Scientist: The target is a tetratricopeptide repeat protein from Micrococcales: MTTPEIGMAERYQRARGLFEHGEYREAATELSALVDASALEPPLHGTTELRLLLARSYFHSAQLGRAERVTRAILVDDPDEAYANLLLGRTLQRQGRPAEARPHLAMAELLGGYAGEGRLPAREPDQPDGPRERGGDAVPGAGS

The starting minibinder is: MSAGISPESRRELRELFAELRRAARVPEGRRAVNRLIRRIYRLLAEMGFTDEEVREFREEGEER

Structure prediction before any mutation:
Amino acid sequence: MTTPEIGMAERYQRARGLFEHGEYREAATELSALVDASALEPPLHGTTELRLLLARSYFHSAQLGRAERVTRAILVDDPDEAYANLLLGRTLQRQGRPAEARPHLAMAELLGGYAGEGRLPAREPDQPDGPRERGGDAVPGAGS
Amino acid sequence: MSAGISPESRRELRELFAELRRAARVPEGRRAVNRLIRRIYRLLAEMGFTDEEVREFREEGEER
């Protein structure tokens, strides 16, 4: 078995395909390796996107402690990331920690318009080359 | 009309979020973003917002 050297963008797209087909545990394995590789290589744009997909993969495969750790790490770097706040809040709810979840869910709603309703929403449309248009516009949920 | 969150607290939250949005637009604002986020979290936790009060605050922001 030969593992060809492929770029991180191609590996990310492969992992996203796994996620979209519901293969969350396999997506998490691949995405975790990509996060580790990004820490050893020159910084790439879109590391928030990569880590969010990893956290979502952990969330959907019921690895809630790992989802929490990844999501909190995102918020250290980008504390105003509305989707990360939503995901952390939902993770804490599933862990039976609703009092801790409330400020994160409120933050997600106020920053990005993400309601605390049932399913996790999808992020914005597919952007394989990682735009990082997070410049304070919490746009995704505001269009209503 | 007034459904739980005091007018003063509501005003403070709105001002903090407006300041947060401005600070988040520039790389130099990262430290301010961190401080503002911590302050907002403390305010939310100290006020003891109920789920209903958060919902009402959100709905007011969504008025058309």

Colleague: Every structure and outcome here reflects how a computational model sees the interface, not a laboratory measurement.

Scientist: With the starting binder as the template, how does Arg21Ser with Ile37Met and Arg58Trp fare?

Colleague: Binder Arg21 grazes target Leu110, Ile37 rests on target Pro79, Asp80 and Met107, and Arg58 forms a salt bridge with target Glu109. The mutant scores below the template and has no reliable pose. Losing the charge pair may contribute, but the replacements cannot be judged separately.

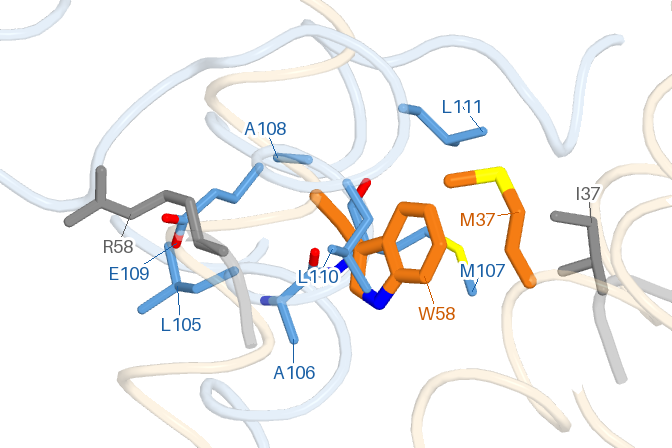
Arg58Trp and Ile37Met are overlaid on the template's pose, with old side chains gray, new ones orange and target residues, including Met107 and Glu109, blue. The close-ups each come from a single predicted structure, whose polar contacts are dashed; the discussion ignores those that don't recur across predictions.

Scientist: What about Ala24Leu in the binder's first helix?

Colleague: Ala24 has no consistent target contact. The replacement is predicted to be deleterious, leaving the binder's placement uncertain. The contacts don't explain why.

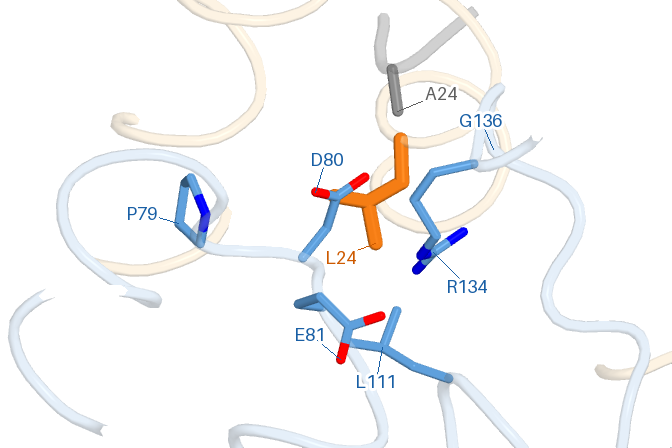
Ala24Leu is overlaid on the template's pose near target Pro79, Asp80 and Leu111.

Scientist: And Phe49Gln, in the loop between its second and third helices?

Colleague: The backbone of Phe49 hydrogen-bonds to target Arg102. Predicted binding is reduced, and no clear pose emerges. Glutamine has the same backbone groups, so the cause may be an altered loop shape.

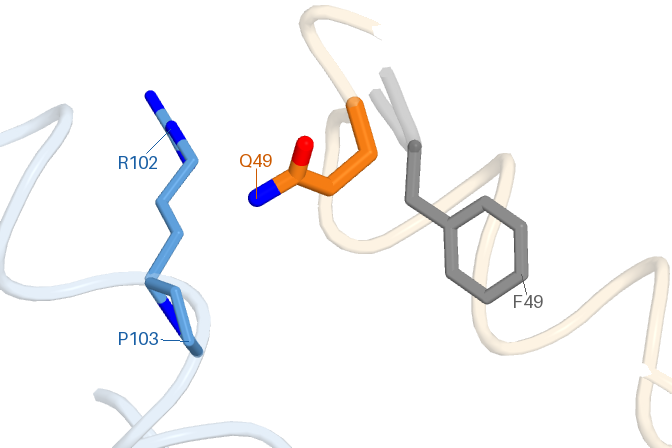
Phe49Gln is shown with target Arg102 and Pro103.

Scientist: What happens with Asn34Thr, Leu44Arg and Phe57Tyr together?

Colleague: In the binder's second helix, Asn34 brushes target Pro79 and Leu44 lies against target Pro103 and Ala106. In the third, Phe57 meets target Leu110. The combination is predicted to be neutral, so the template stays. The binder sits differently, with Arg44 pairing with target Glu109 while Thr34 and Tyr57 make no lasting contact. The new salt bridge may offset lost nonpolar packing.

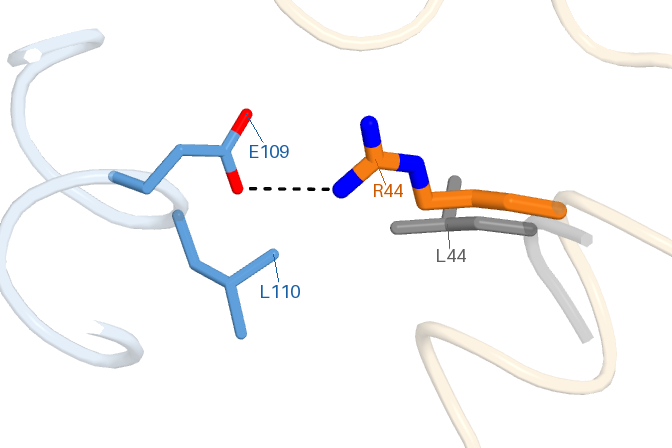
Leu44Arg appears with target Glu109 and Leu110, with the old binder overlaid on the new pose.

Scientist: How about Gly4Glu, near the binder's N-terminus?

Colleague: This loop glycine has no regular partner on the target. The predicted effect is negative, with no dependable pose, and the contacts offer no reason.

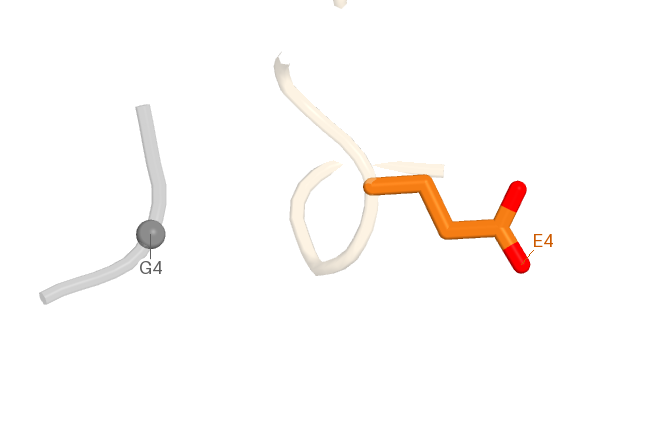
Gly4Glu is overlaid on the template's pose, with no target residue close enough to draw.

Scientist: What does Ile40Lys do in the second helix?

Colleague: Binder Ile40 leans on target Met107. Lysine is predicted to weaken binding, and the binder cannot be placed with confidence. A charged group probably suits methionine's nonpolar side chain poorly.

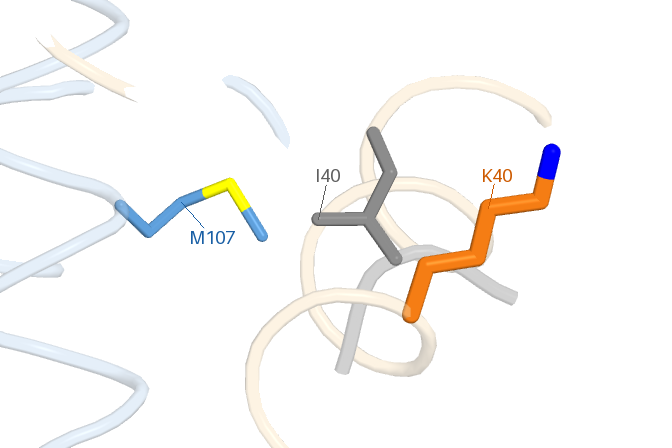
Ile40Lys is overlaid on the template's pose beside target Met107.

Scientist: Back in the loop, what about Phe49Asp?

Colleague: Binder Phe49 holds target Arg102 through its backbone. This mutant scores below the template and lacks a settled pose. Aspartate could in principle pair with arginine, but an opposite charge nearby apparently isn't enough.

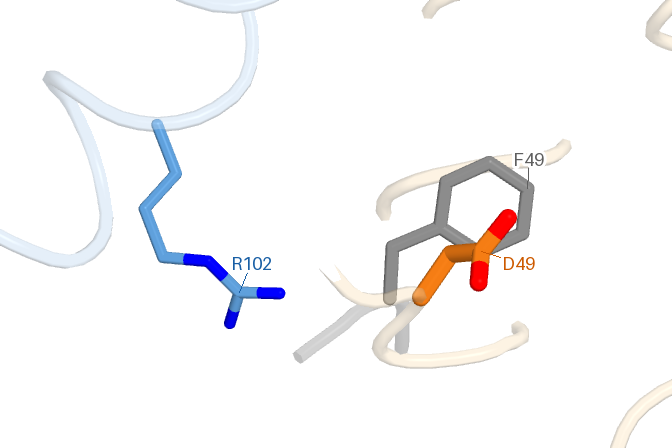
Phe49Asp is overlaid on the template's pose beside target Arg102.

Scientist: And Thr50Gln, next door?

Colleague: Binder Thr50 only skims target Arg102. The replacement is predicted to be deleterious, and the pose becomes uncertain. So faint a contact explains little, though threonine often caps the start of a helix and might do so here.

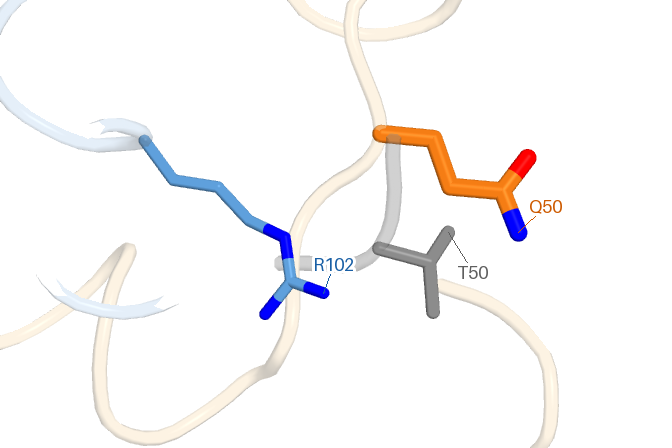
Thr50Gln is shown with target Arg102.

Scientist: How does Phe49Pro fare?

Colleague: Again, the old contact is the backbone hydrogen bond to target Arg102. Predicted binding is greatly improved, and this mutant becomes the template. Pro49 merely brushes that arginine, but binder Leu44 gains packing against target Met107 and Leu110. Binder Asp51 also comes near the like-charged target Glu117. Since glutamine and aspartate both scored below phenylalanine, I infer that proline's constrained backbone shapes the loop so that the helices sit better.

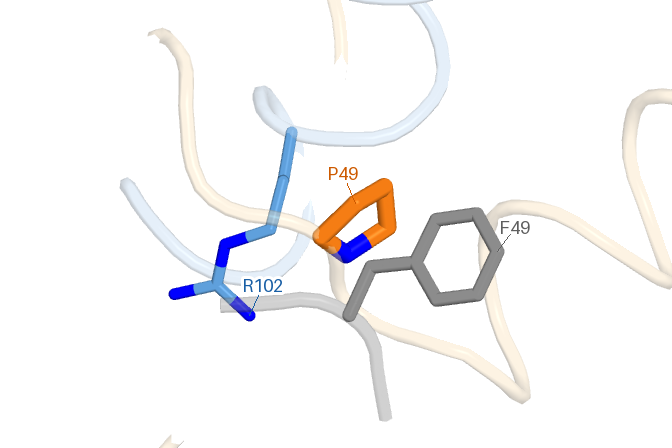
Phe49Pro is shown with target Arg102.

Scientist: On that template, what does Phe57Arg do?

Colleague: Phe57, in the binder's third helix, rests against target Leu110. The predicted effect is strongly negative, with no trustworthy pose. Arginine probably cannot supply the nonpolar cover that the ring gives this leucine.

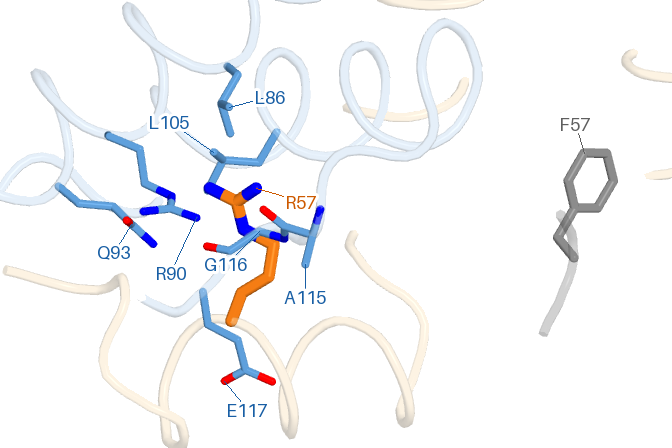
Phe57Arg is overlaid on the template's pose, with target residues including Arg90, Leu105 and Glu117.

Scientist: And Tyr41Lys, in the second helix?

Colleague: Binder Tyr41 hydrogen-bonds to target Asn85 and nestles against it and target Pro103, His104 and Met107. The mutant scores far below the template, and its placement is unresolved. Lysine likely fails to fill the broad space of the ring, while bringing charge into a partly nonpolar site.

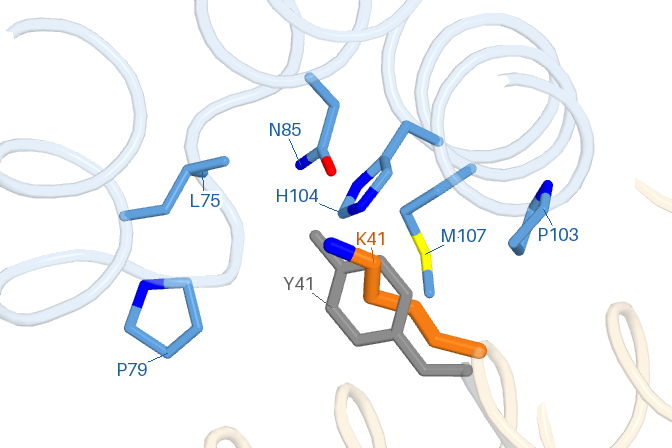
Tyr41Lys is overlaid on the template's pose among target Asn85, Pro103, His104 and Met107.

Scientist: What about Gly29Ser, Met47Glu and Pro49Phe together?

Colleague: Gly29 and Met47, in the binder's second helix, have no steady target partners, and Pro49 lightly touches target Arg102. The set is predicted to weaken binding. Ser29 stays out of contact and Glu47 just reaches that arginine. Phe49 regains its backbone bond and lies against target Arg102 and Ala106, while binder Tyr41 loses its bond to target Asn85. Removing proline is a plausible cause given its earlier effect, but this mutant doesn't isolate it.

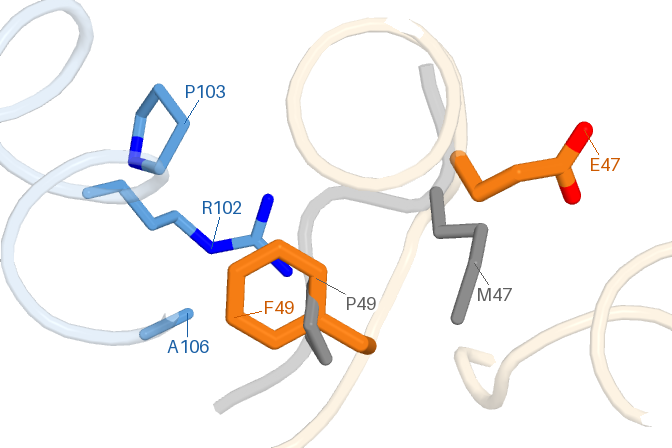
Pro49Phe and Met47Glu are shown with target Arg102, Pro103 and Ala106.

Scientist: And Phe17Leu with Ile37Ala and Gly48Asp?

Colleague: Phe17, in the binder's first helix, covers target Leu110. Ile37 meets target Pro79, Asp80 and Met107, and the loop's Gly48 grazes target Arg102. The combination is predicted to be highly beneficial and becomes the template.

Asp48 forms a salt bridge with target Arg102, Ala37 keeps target Pro79 and Asp80, and Leu17 only skims target Leu110 and Leu111. Binder Leu13 now reaches target Leu110, and binder Arg38 lies against target Pro79 and hydrogen-bonds to the backbone of target Val76. Binder Tyr41 loses its bond to target Asn85, so that bond seems dispensable. The charge pair may help, and smaller side chains may allow a closer fit, but no single replacement can take the credit.

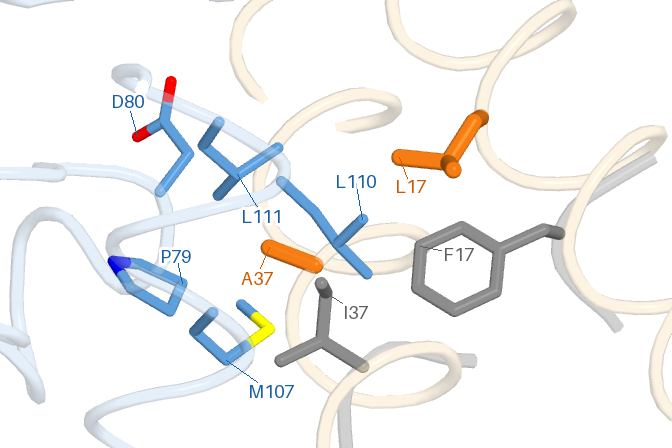
Ile37Ala and Phe17Leu are shown with target Pro79, Asp80, Met107, Leu110 and Leu111.

Scientist: What does Ala37Met do on its own?

Colleague: Binder Ala37 sits against the target loop at Pro79 and Asp80. Predicted binding is reduced. Methionine keeps those contacts and adds target Met107, but binder Asn34 and Arg38 lose their packing on target Pro79, and Arg38 loses its bond to target Val76. The longer side chain probably props the helix away from that loop.

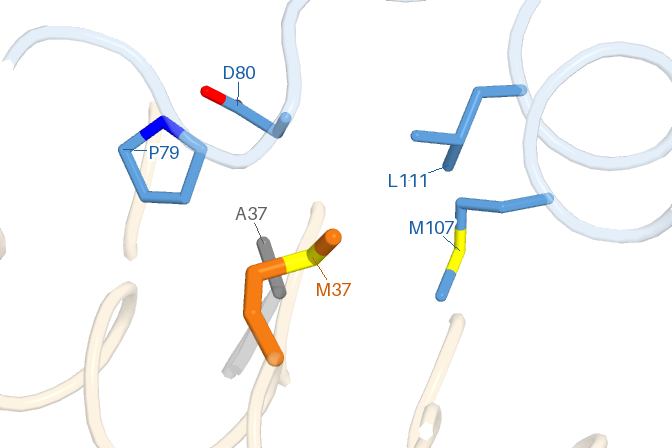
Ala37Met is shown with target Pro79, Asp80, Met107 and Leu111.

Scientist: How about Arg55His in the third helix?

Colleague: Binder Arg55 makes only glancing contact with target Glu109. Predicted binding is essentially unchanged, so the template stays. His55 rests against that glutamate and hydrogen-bonds to it, while binder Arg58 trades its salt bridge for a bond to the glutamate's backbone. Binder Arg30 also nears the like-charged target Arg134. The gains and losses may cancel.

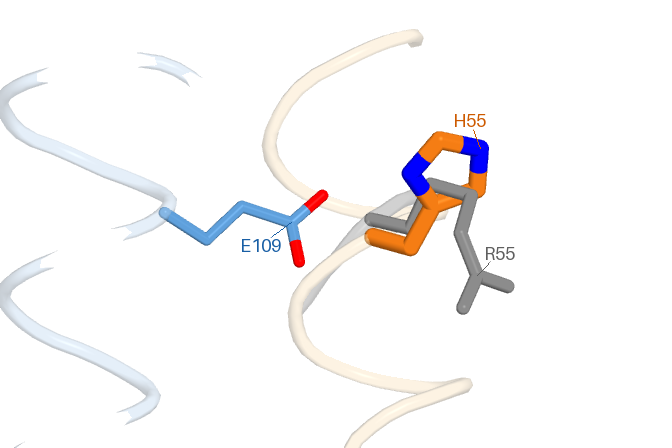
Arg55His is shown with target Glu109.

Scientist: And Asn34Phe, Ile40Trp and Arg55Asn together?

Colleague: Binder Asn34 hydrogen-bonds to the backbone of target Asp77 and lies against target Pro79. Ile40 meets target Met107, and Arg55 brushes target Glu109. This mutant is predicted to weaken binding sharply and has no reliable pose. Phenylalanine cannot make asparagine's side-chain hydrogen bond, and both large rings may crowd the interface, though the individual effects are unknown.

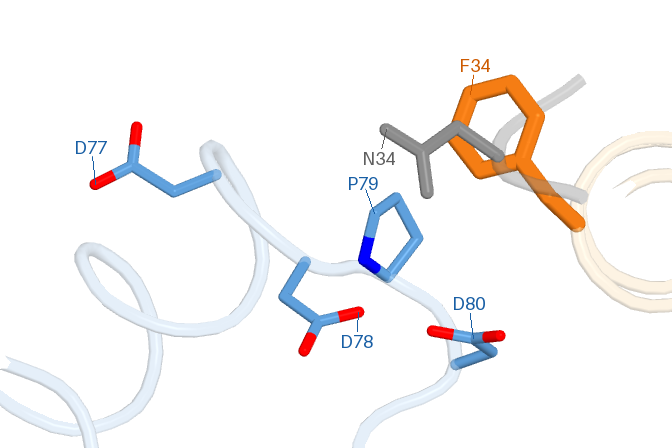
Asn34Phe is shown with target Asp77, Asp78, Pro79 and Asp80.

Scientist: Which design ranks highest overall?

Colleague: The one carrying Phe17Leu, Ile37Ala, Gly48Asp and Phe49Pro, which scores far above the start and has a confidently predicted interface: MSAGISPESRRELRELLAELRRAARVPEGRRAVNRLARRIYRLLAEMDPTDEEVREFREEGEER

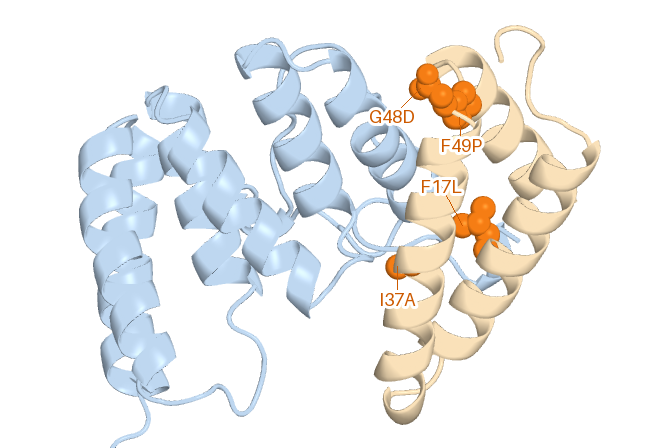
The whole final complex shows the target in pale blue and the binder in pale orange, with side chains that differ from the start as orange spheres.

Scientist: So what does this target want from a binder?

Colleague: The predictions favor nonpolar cover for the target helix bearing Pro103, Ala106, Met107 and Leu110. The binder supplies it with aromatic Tyr41 and Phe57 and aliphatic Leu13, Ile40, Leu44, Ala45 and Val54. At the edges they favor complementary charges, with binder Asp48 facing target Arg102 and binder Arg58 facing target Glu109.

Against target Pro79 and Asp80, they favor a small alanine over methionine at binder position 37, with binder Asn34 and Arg38 hydrogen-bonding to the nearby target backbone. At binder position 49 they favor proline, probably for the loop's shape.

They argue against positive charge at binder positions 40, 41 and 57, against glutamine or aspartate at 49 and, less certainly, against large rings at 34 and 40. Little or no contact doesn't make a position free to change, since the replacements at binder positions 4, 24 and 50 all reduce predicted binding.